Designing a minibinder against a Streptomyces anti-sigma factor antagonist

The target is an anti-sigma factor antagonist from Streptomyces, or possibly one domain of it. Its binding site is mostly helical, a hydrophobic surface bordered by polar and charged residues.

Target sequence: MTDVPATLHLTVHHPRPGLAIATVAGDMDTRTADTLRREASGIIEQGCPHLVLDLAQVGFCDSAGLSALIGLWHATQALGGALGLADVPDRLMRMLVLTGVDAVLPVHANAAEALTTMTHGPSTSTAAHGSITHPSAGDGSGEPTGV

The starting design is a 64-residue minibinder: PSIASLRRALEEILEAGEDEVEAGRERFLGLLLSMDLSPEEMRELEEYIEEFYERVERKRRAAQ

Here is the predicted structure of the unmutated complex.
């Protein structure tokens, strides 16, 4: 008995508390979207509000896969987290851009980059020390990047 | 907010010049994220997104 056409598998690891990386293998389409929703939302709800989906082993993705990703994004938002994507297949990337969904689902070159970004963020807080003591237009040599 | 509003937003993306495509995407996204779609409406939207993707790809090839 061959089950080849309709499989999707997640392999999960937890590089830090509250964050999981799930490697998705297979297709993300109408036949598999429910499995993706169920398994990834389970990870999120069991203590990982931050989730990275590594899509390097995903073959085909359609709009049902996209729909599942939006649902997962909502699940991370409900817990104050985020959903990131890594190694996004070209077809899914085009759909994300076409619909604007890439604005809420950041795309990274790979899972290591996603982990770095989601751990640190583009900026930590306004408490980050970056205040400037004088205008840079002055004759005094400012410290444009010394902080 | 309805599935018809989402369809209109996507159609406006197709009609937009390059300078206005981002605004159209932002509007579609805003509607999409704010709406509570039933499973039937979600399936309908998924089919429309596939059709829309195909239309965009056809337009891109014709512009070559």
């Amino acid at each position: 008995m061959t089950d080849v056409p309709a499989t999707l598998h997640l392999t999960v690891h937890h590089p830090r508390p509250g964050l999981a990386i799930a490697t998705v293998a297979g297709d993300m389409d109408t036949r598999t979207a429910d499995t993706l929703r169920r398994e990834a939302s389970g990870i999120i709800e069991q203590g990982c509000p931050h989730l990275v989906l590594d899509l390097a082993q995903v073959g085909f993705c359609d709009s049902a896969g996209l729909s599942a990703l939006i649902g997962l994004w909502h699940a991370t938002q409900a817990l104050g987290g985020a959903l990131g994507l890594a190694d996004v297949p070209d077809r899914l990337m085009r759909m994300l851009v076409l619909t604007g969904v890439d604005a809420v689902l950041p795309v990274h070159a790979n899972a290591a980059e996603a982990l770095t970004t989601m751990t640190h963020g583009p900026s930590t807080s306004t408490a980050a020390h970056g205040s400037i003591t004088h205008p840079s237009a002055g004759d005094g040599s400012g410290e444009p990047t010394g902080v | 907010p309805s599935i018809a509003s989402l369809r209109r937003a996507l159609e406006e993306i197709l009609e937009a010049g390059e300078d206005e495509v981002e605004a159209g995407r932002e509007r579609f996204l805003g509607l999409l994220l704010s709406m509570d779609l039933s499973p039937e409406e979600m399936r309908e939207l998924e089919e429309y997104i596939e059709e829309f993707y195909e239309r965009v790809e056809r337009k891109r090839r014709a512009a070559q």

All structures and effects on binding described here are computed predictions, and none is a laboratory measurement.

The binder meets the target with its second and third helices. From helix 2, R25, F28 and L29 lie along target residues V97 to V101, while L32 and L33 reach target I70, W73 and V104. Helix 3 sets E46, I49 and E50 around target S63, and F52, Y53 and V56 against target L98. Each variant is made from the best design so far, the incumbent, and compared with it.

What R25I + F28L does, in the prediction, is sharply reduce binding. In the incumbent, binder R25 hydrogen-bonds to the backbone of target V97 and lies against V97, L98 and G100, while binder F28 rests on target T99. The variant cannot be placed reliably, so its contacts are unknown. Isoleucine has no side-chain donor and leucine offers less surface than phenylalanine, so either change could be responsible.

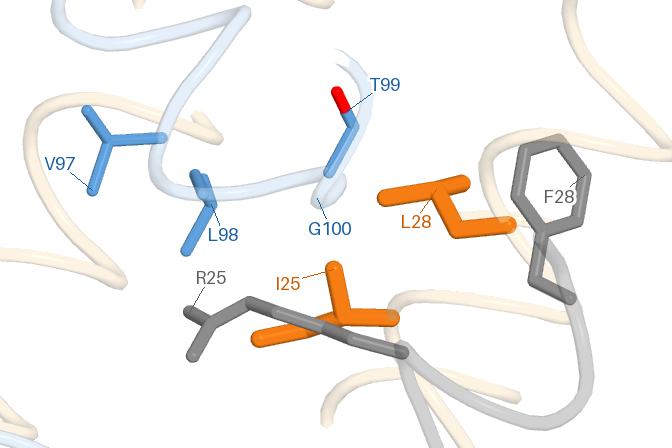
R25I + F28L beside target V97 to G100, with old side chains in gray, new ones in orange and target residues in blue. These views use one predicted model apiece and draw its polar contacts as dashes; only those that persist from model to model count as bonds in the text.

The modelled interface after R25A + L33Y is far less stable, with no dependable binding arrangement. Alanine removes the arginine's hydrogen bond and most of its packing surface. Tyrosine puts a larger, more polar group where binder L33 fits against target W73 and V104, which may be a separate problem.

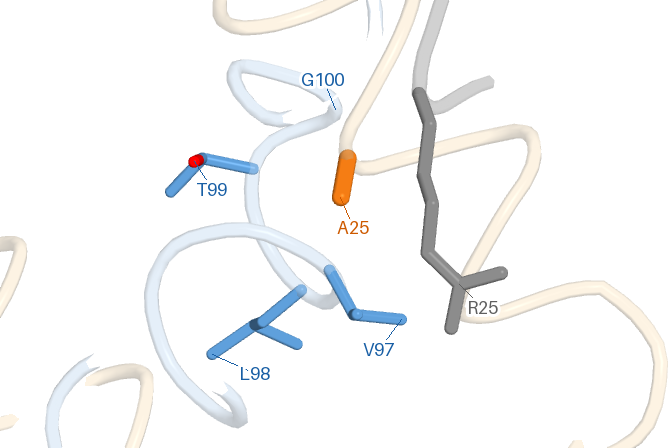
R25A laid onto the earlier pose, beside target V97 to G100.

In the computation, L33H + Y53Q appears to compromise binding severely. Binder Y53 normally lies against target R91, R94, M95 and L98, where a ring can cover both hydrophobic side chains and arginine stems. No trustworthy complex emerges. Giving up that ring while placing polar histidine beside target W73 and V104 plausibly erodes the packing of both helices.

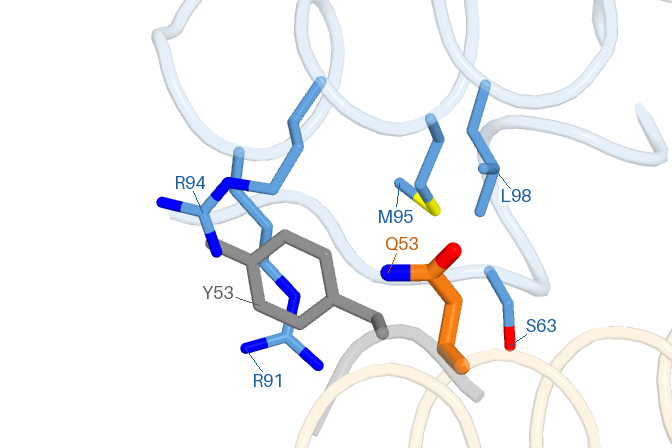
Y53Q among target S63, R91, R94, M95 and L98.

According to the prediction, the M42R + I49F variant binds the target better than the incumbent, and takes its place. On helix 3, F49 keeps isoleucine's contacts with target S63 and L66 and extends to M95, L98 and T99. Binder position 42 moves from target S67 to R37, despite the like charges, and binder R25 gains contact with target T99. Fuller hydrophobic coverage is an appealing explanation, but neither substitution is tested alone.

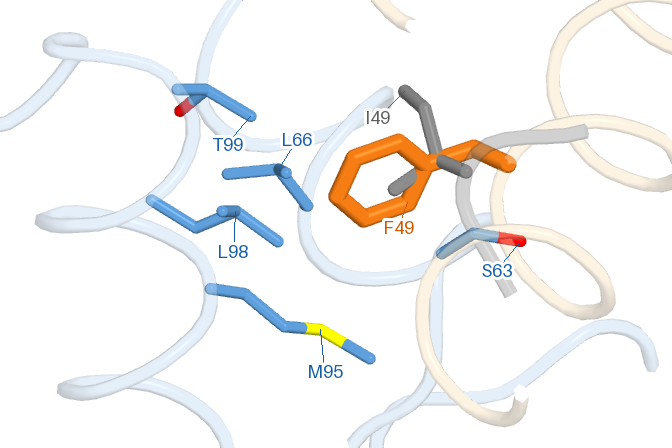
I49F among target S63, L66, M95, L98 and T99.

Versus the incumbent, the E47R + F49L variant is predicted to be about an equally good binder, and is not kept. Binder position 47 only grazes target S63 with either charge. L49 gives up the ring's broad packing and just brushes target S63 and T99. The contacts do not explain why this costs so little, which cautions against crediting F49 for the previous gain.

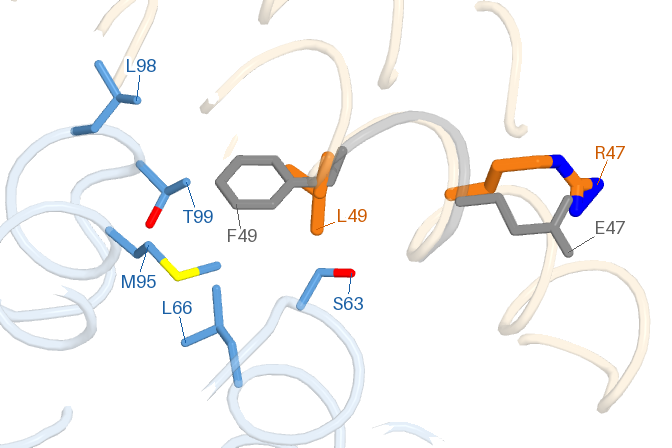
E47R + F49L near target S63, L66, M95, L98 and T99.

F28V + R42H makes predicted binding much weaker, leaving the binder's placement uncertain. Valine may be too short to reach target T99 as F28 does, and its branched shape is less suited to a helix. Histidine, in turn, may not reproduce the packing of the long R42 side chain against target R37.

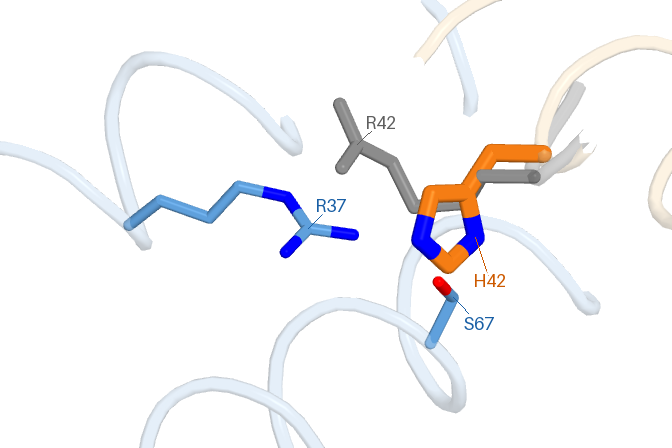
R42H laid onto the earlier pose, near target R37 and S67.

What L29Y + E47R is expected to do is greatly reduce binding. Binder L29 sits against target G100 and V101, where a tyrosine may not have room, though there is no reliable structure to check. Since E47R is peripheral and was tolerated alongside F49L, suspicion falls mainly on L29Y.

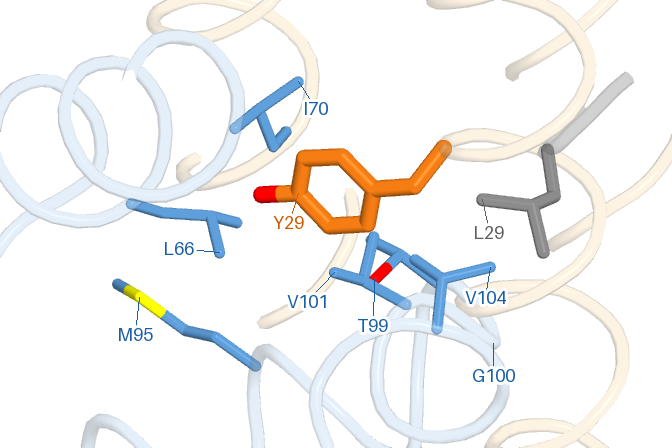
L29Y laid onto the earlier pose, with target residues including G100, V101 and V104.

The computed interface after L32D + E47Q is far less stable. Binder L32 rests on target I70, whereas D32 only skims target H74. Position 47 still grazes target S63. The losses spread along helix 2, as binder R25 leaves target L98 and binder L33 leaves target W73 and V104. A short, charged side chain facing a hydrophobic patch probably loosens this helix from the target.

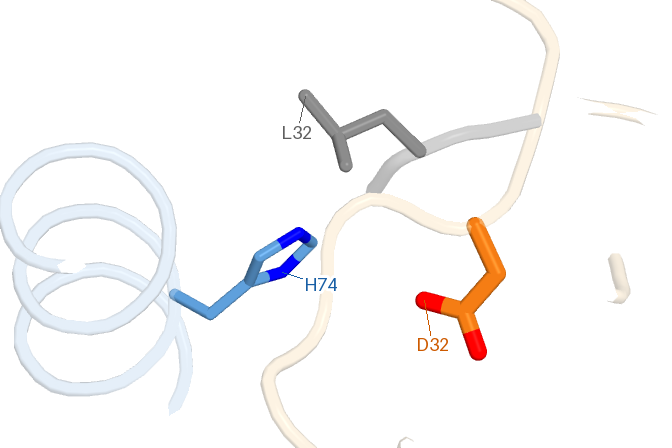
L32D near target H74, with the old binder laid onto the new pose.

L32I + E46W appears to compromise predicted binding badly, and no convincing complex forms. In the incumbent, binder E46 lies against target S63, A64 and S67, with a backbone hydrogen bond to S63 and a hydrogen bond to S67. Tryptophan is probably a poor match for these small residues, although isoleucine at binder position 32 may also disturb the fit against target I70.

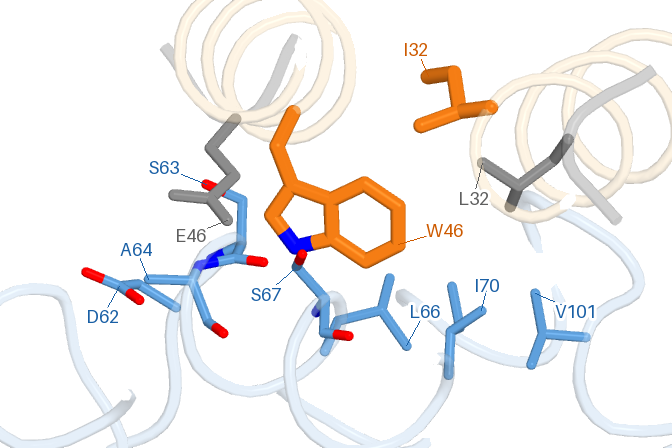
L32I + E46W laid onto the earlier pose, near target S63, A64, S67 and I70.

According to the prediction, the D19E + V56S variant binds better than the incumbent, and both substitutions are carried forward. Binder position 19, on helix 2, has no lasting target contact before or after. On helix 3, S56 touches target L98 just as valine did. The contacts do not account for the gain. Glutamate's greater preference for helices could help, as could a smaller residue at 56.

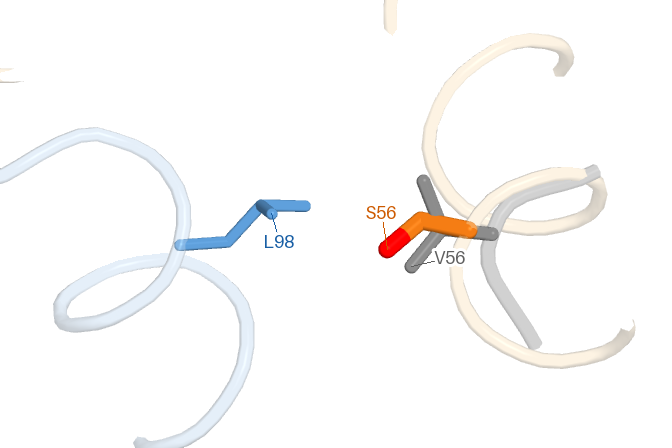
V56S beside target L98.

Versus the new incumbent, the R25L + E46T variant is predicted to be much the weaker binder, with no settled placement. Binder R25 by now hydrogen-bonds to the backbones of target V97 and L98, which a leucine side chain cannot do. Threonine may fall short of target S67, which E46 reaches. Polar anchors on both helices are thus probably disturbed together.

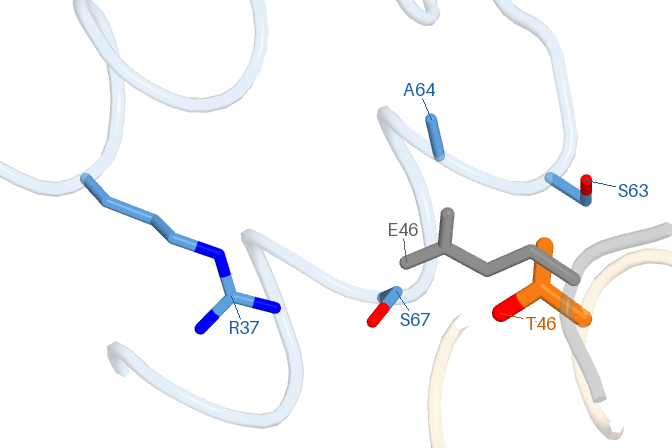
E46T laid onto the earlier pose, near target R37, S63, A64 and S67.

F49W + E57D makes modelled binding weaker. Binder W49 still touches target S63, L66 and T99 but loses M95, and binder L29 loses target G100. The shorter D57 keeps the salt bridge that E57 makes with target R94. This suggests that tryptophan is too bulky here, although a cost from aspartate cannot be excluded.

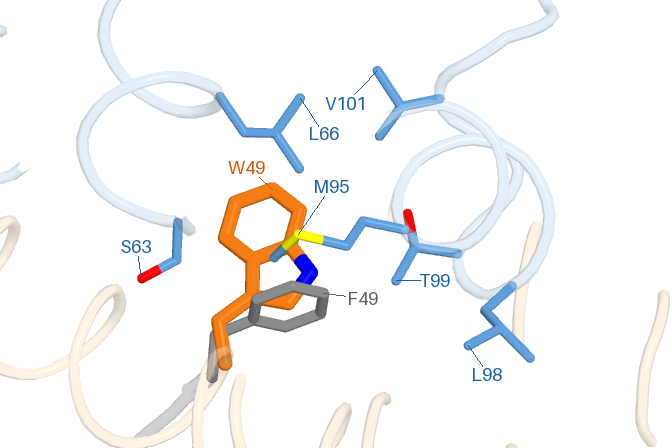
F49W among target S63, L66, M95, L98, T99 and V101.

In the model, L32R + E50V appears to compromise binding heavily, and the new contacts cannot be read with confidence. Binder E50, though close to the like-charged target D62, hydrogen-bonds to the backbone and side chain of target S63 and forms a salt bridge with target R91. Valine can do none of this. Meanwhile, R32 brings a charge to the position facing hydrophobic target I70.

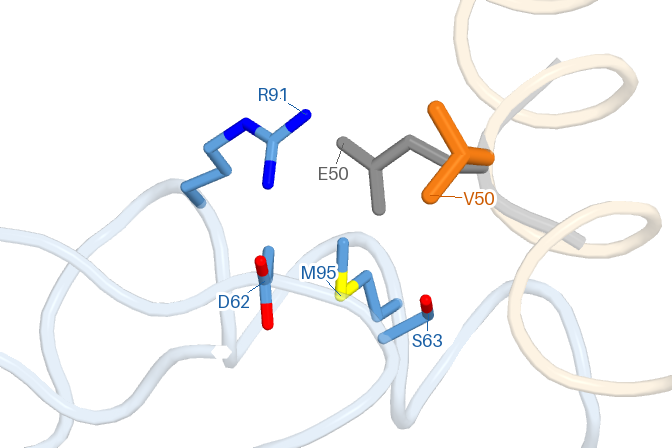
E50V laid onto the earlier pose, near target D62, S63, R91 and M95.

The prediction has the R42K + E50K variant binding far worse than the incumbent, without a credible docked structure. Lysine at binder position 50 might seem a good partner for target D62, but it cannot accept hydrogen bonds from S63 and would repel R91. That reversal is a likelier cause than R42K, which preserves the charge beside target R37.

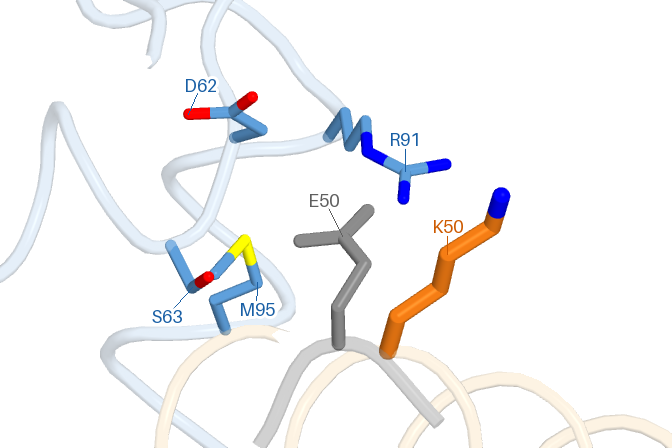
E50K near target D62, S63, R91 and M95.

What G17S + S34A does, basically, is leave predicted binding as it was, so the incumbent stays. Binder position 17 is in a loop and 34 is on helix 2, and neither engages the target steadily before or after. Binder Y53 gains a hydrogen bond to target R94, with no evident benefit.

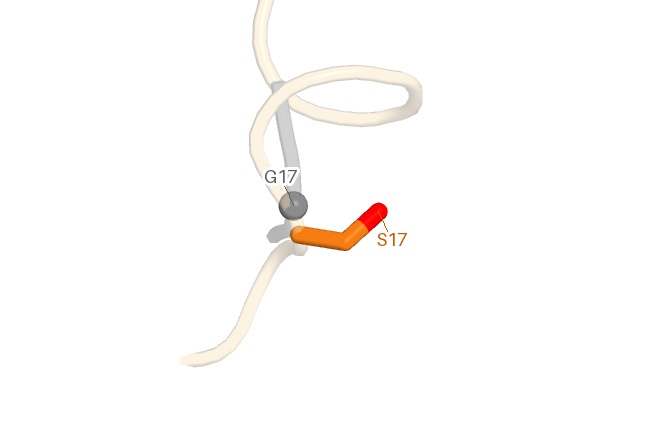
G17S, with no target residue close enough to be drawn.

After F28E + E57D, the predicted interface is far less stable and the binder has no well-defined position. D57 kept its salt bridge to target R94 in an earlier variant, so the stronger suspect is F28E, which replaces the ring resting on target T99 with a carboxylate that is costly to bury.

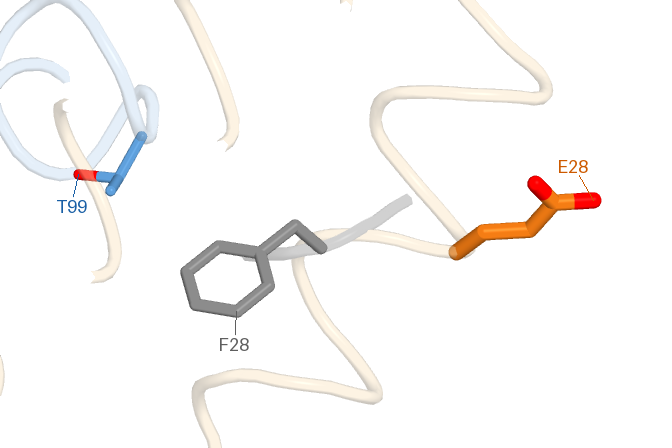
F28E laid onto the earlier pose, beside target T99.

In the computation, F49L + S56A appears to boost binding, and the variant becomes the incumbent. Binder L49 keeps target S63 but gives up L66, M95 and T99, while A56 touches target L98 as serine did. Binder Y53 gains target L98 and loses R94, and binder E54 loses a salt bridge to target R91. These contacts do not readily explain a gain. Because F49L was about neutral alongside E47R, the nonpolar, helix-favoring alanine may be what helps, but it is never isolated.

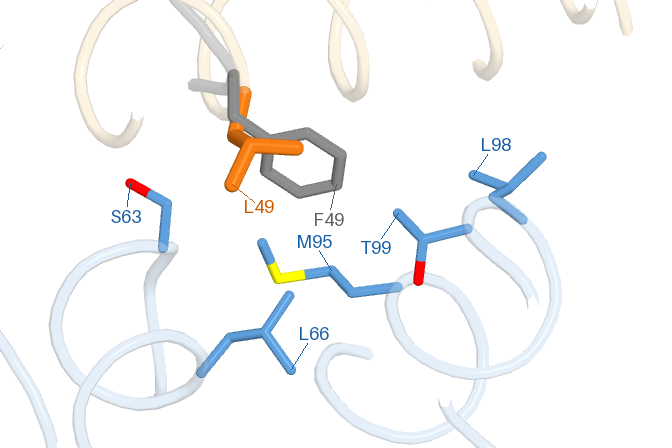
F49L among target S63, L66, M95, L98 and T99.

This last design is the best overall, and is predicted to bind far better than the start, with a confidently modelled interface. It carries D19E + M42R + I49L + V56A.

Final sequence: PSIASLRRALEEILEAGEEEVEAGRERFLGLLLSMDLSPEERRELEEYLEEFYERAERKRRAAQ

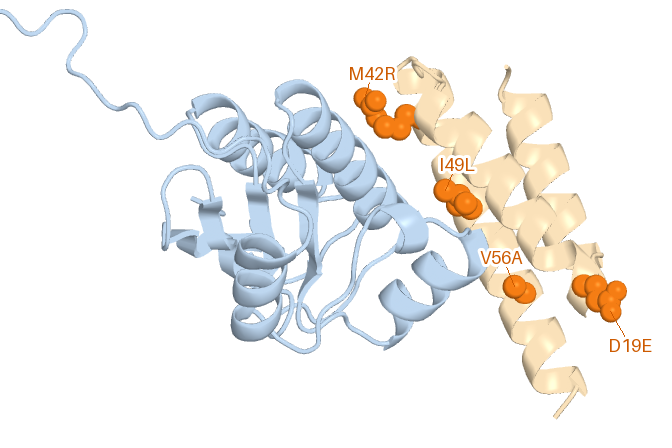
The final complex, with the target in pale blue, the binder in pale orange and side chains that differ from the start as orange spheres.

On binder helix 2, the predictions favor arginine at 25, hydrogen-bonding to the target backbone at V97 and L98, followed by a hydrophobic face: F28 on target T99, L29 on V101 and V104, L32 on I70, and L33 on W73 and V104. On helix 3, they favor glutamates at 46 and 50 for target S63, S67 and R91, and an aromatic residue at 53 across target R91, M95 and L98. The best design also retains R42 against target R37, F52 on target L98 and E57 paired with target R94.

There is more freedom at binder position 49, where leucine and phenylalanine both serve, and at 56, where small residues suffice. The predictions argue against charged or polar groups on the hydrophobic face, tryptophan at 46 or 49, and giving up R25, F28 or the negative charge at 50. Because every substitution is tested with a partner, each of these preferences remains an inference.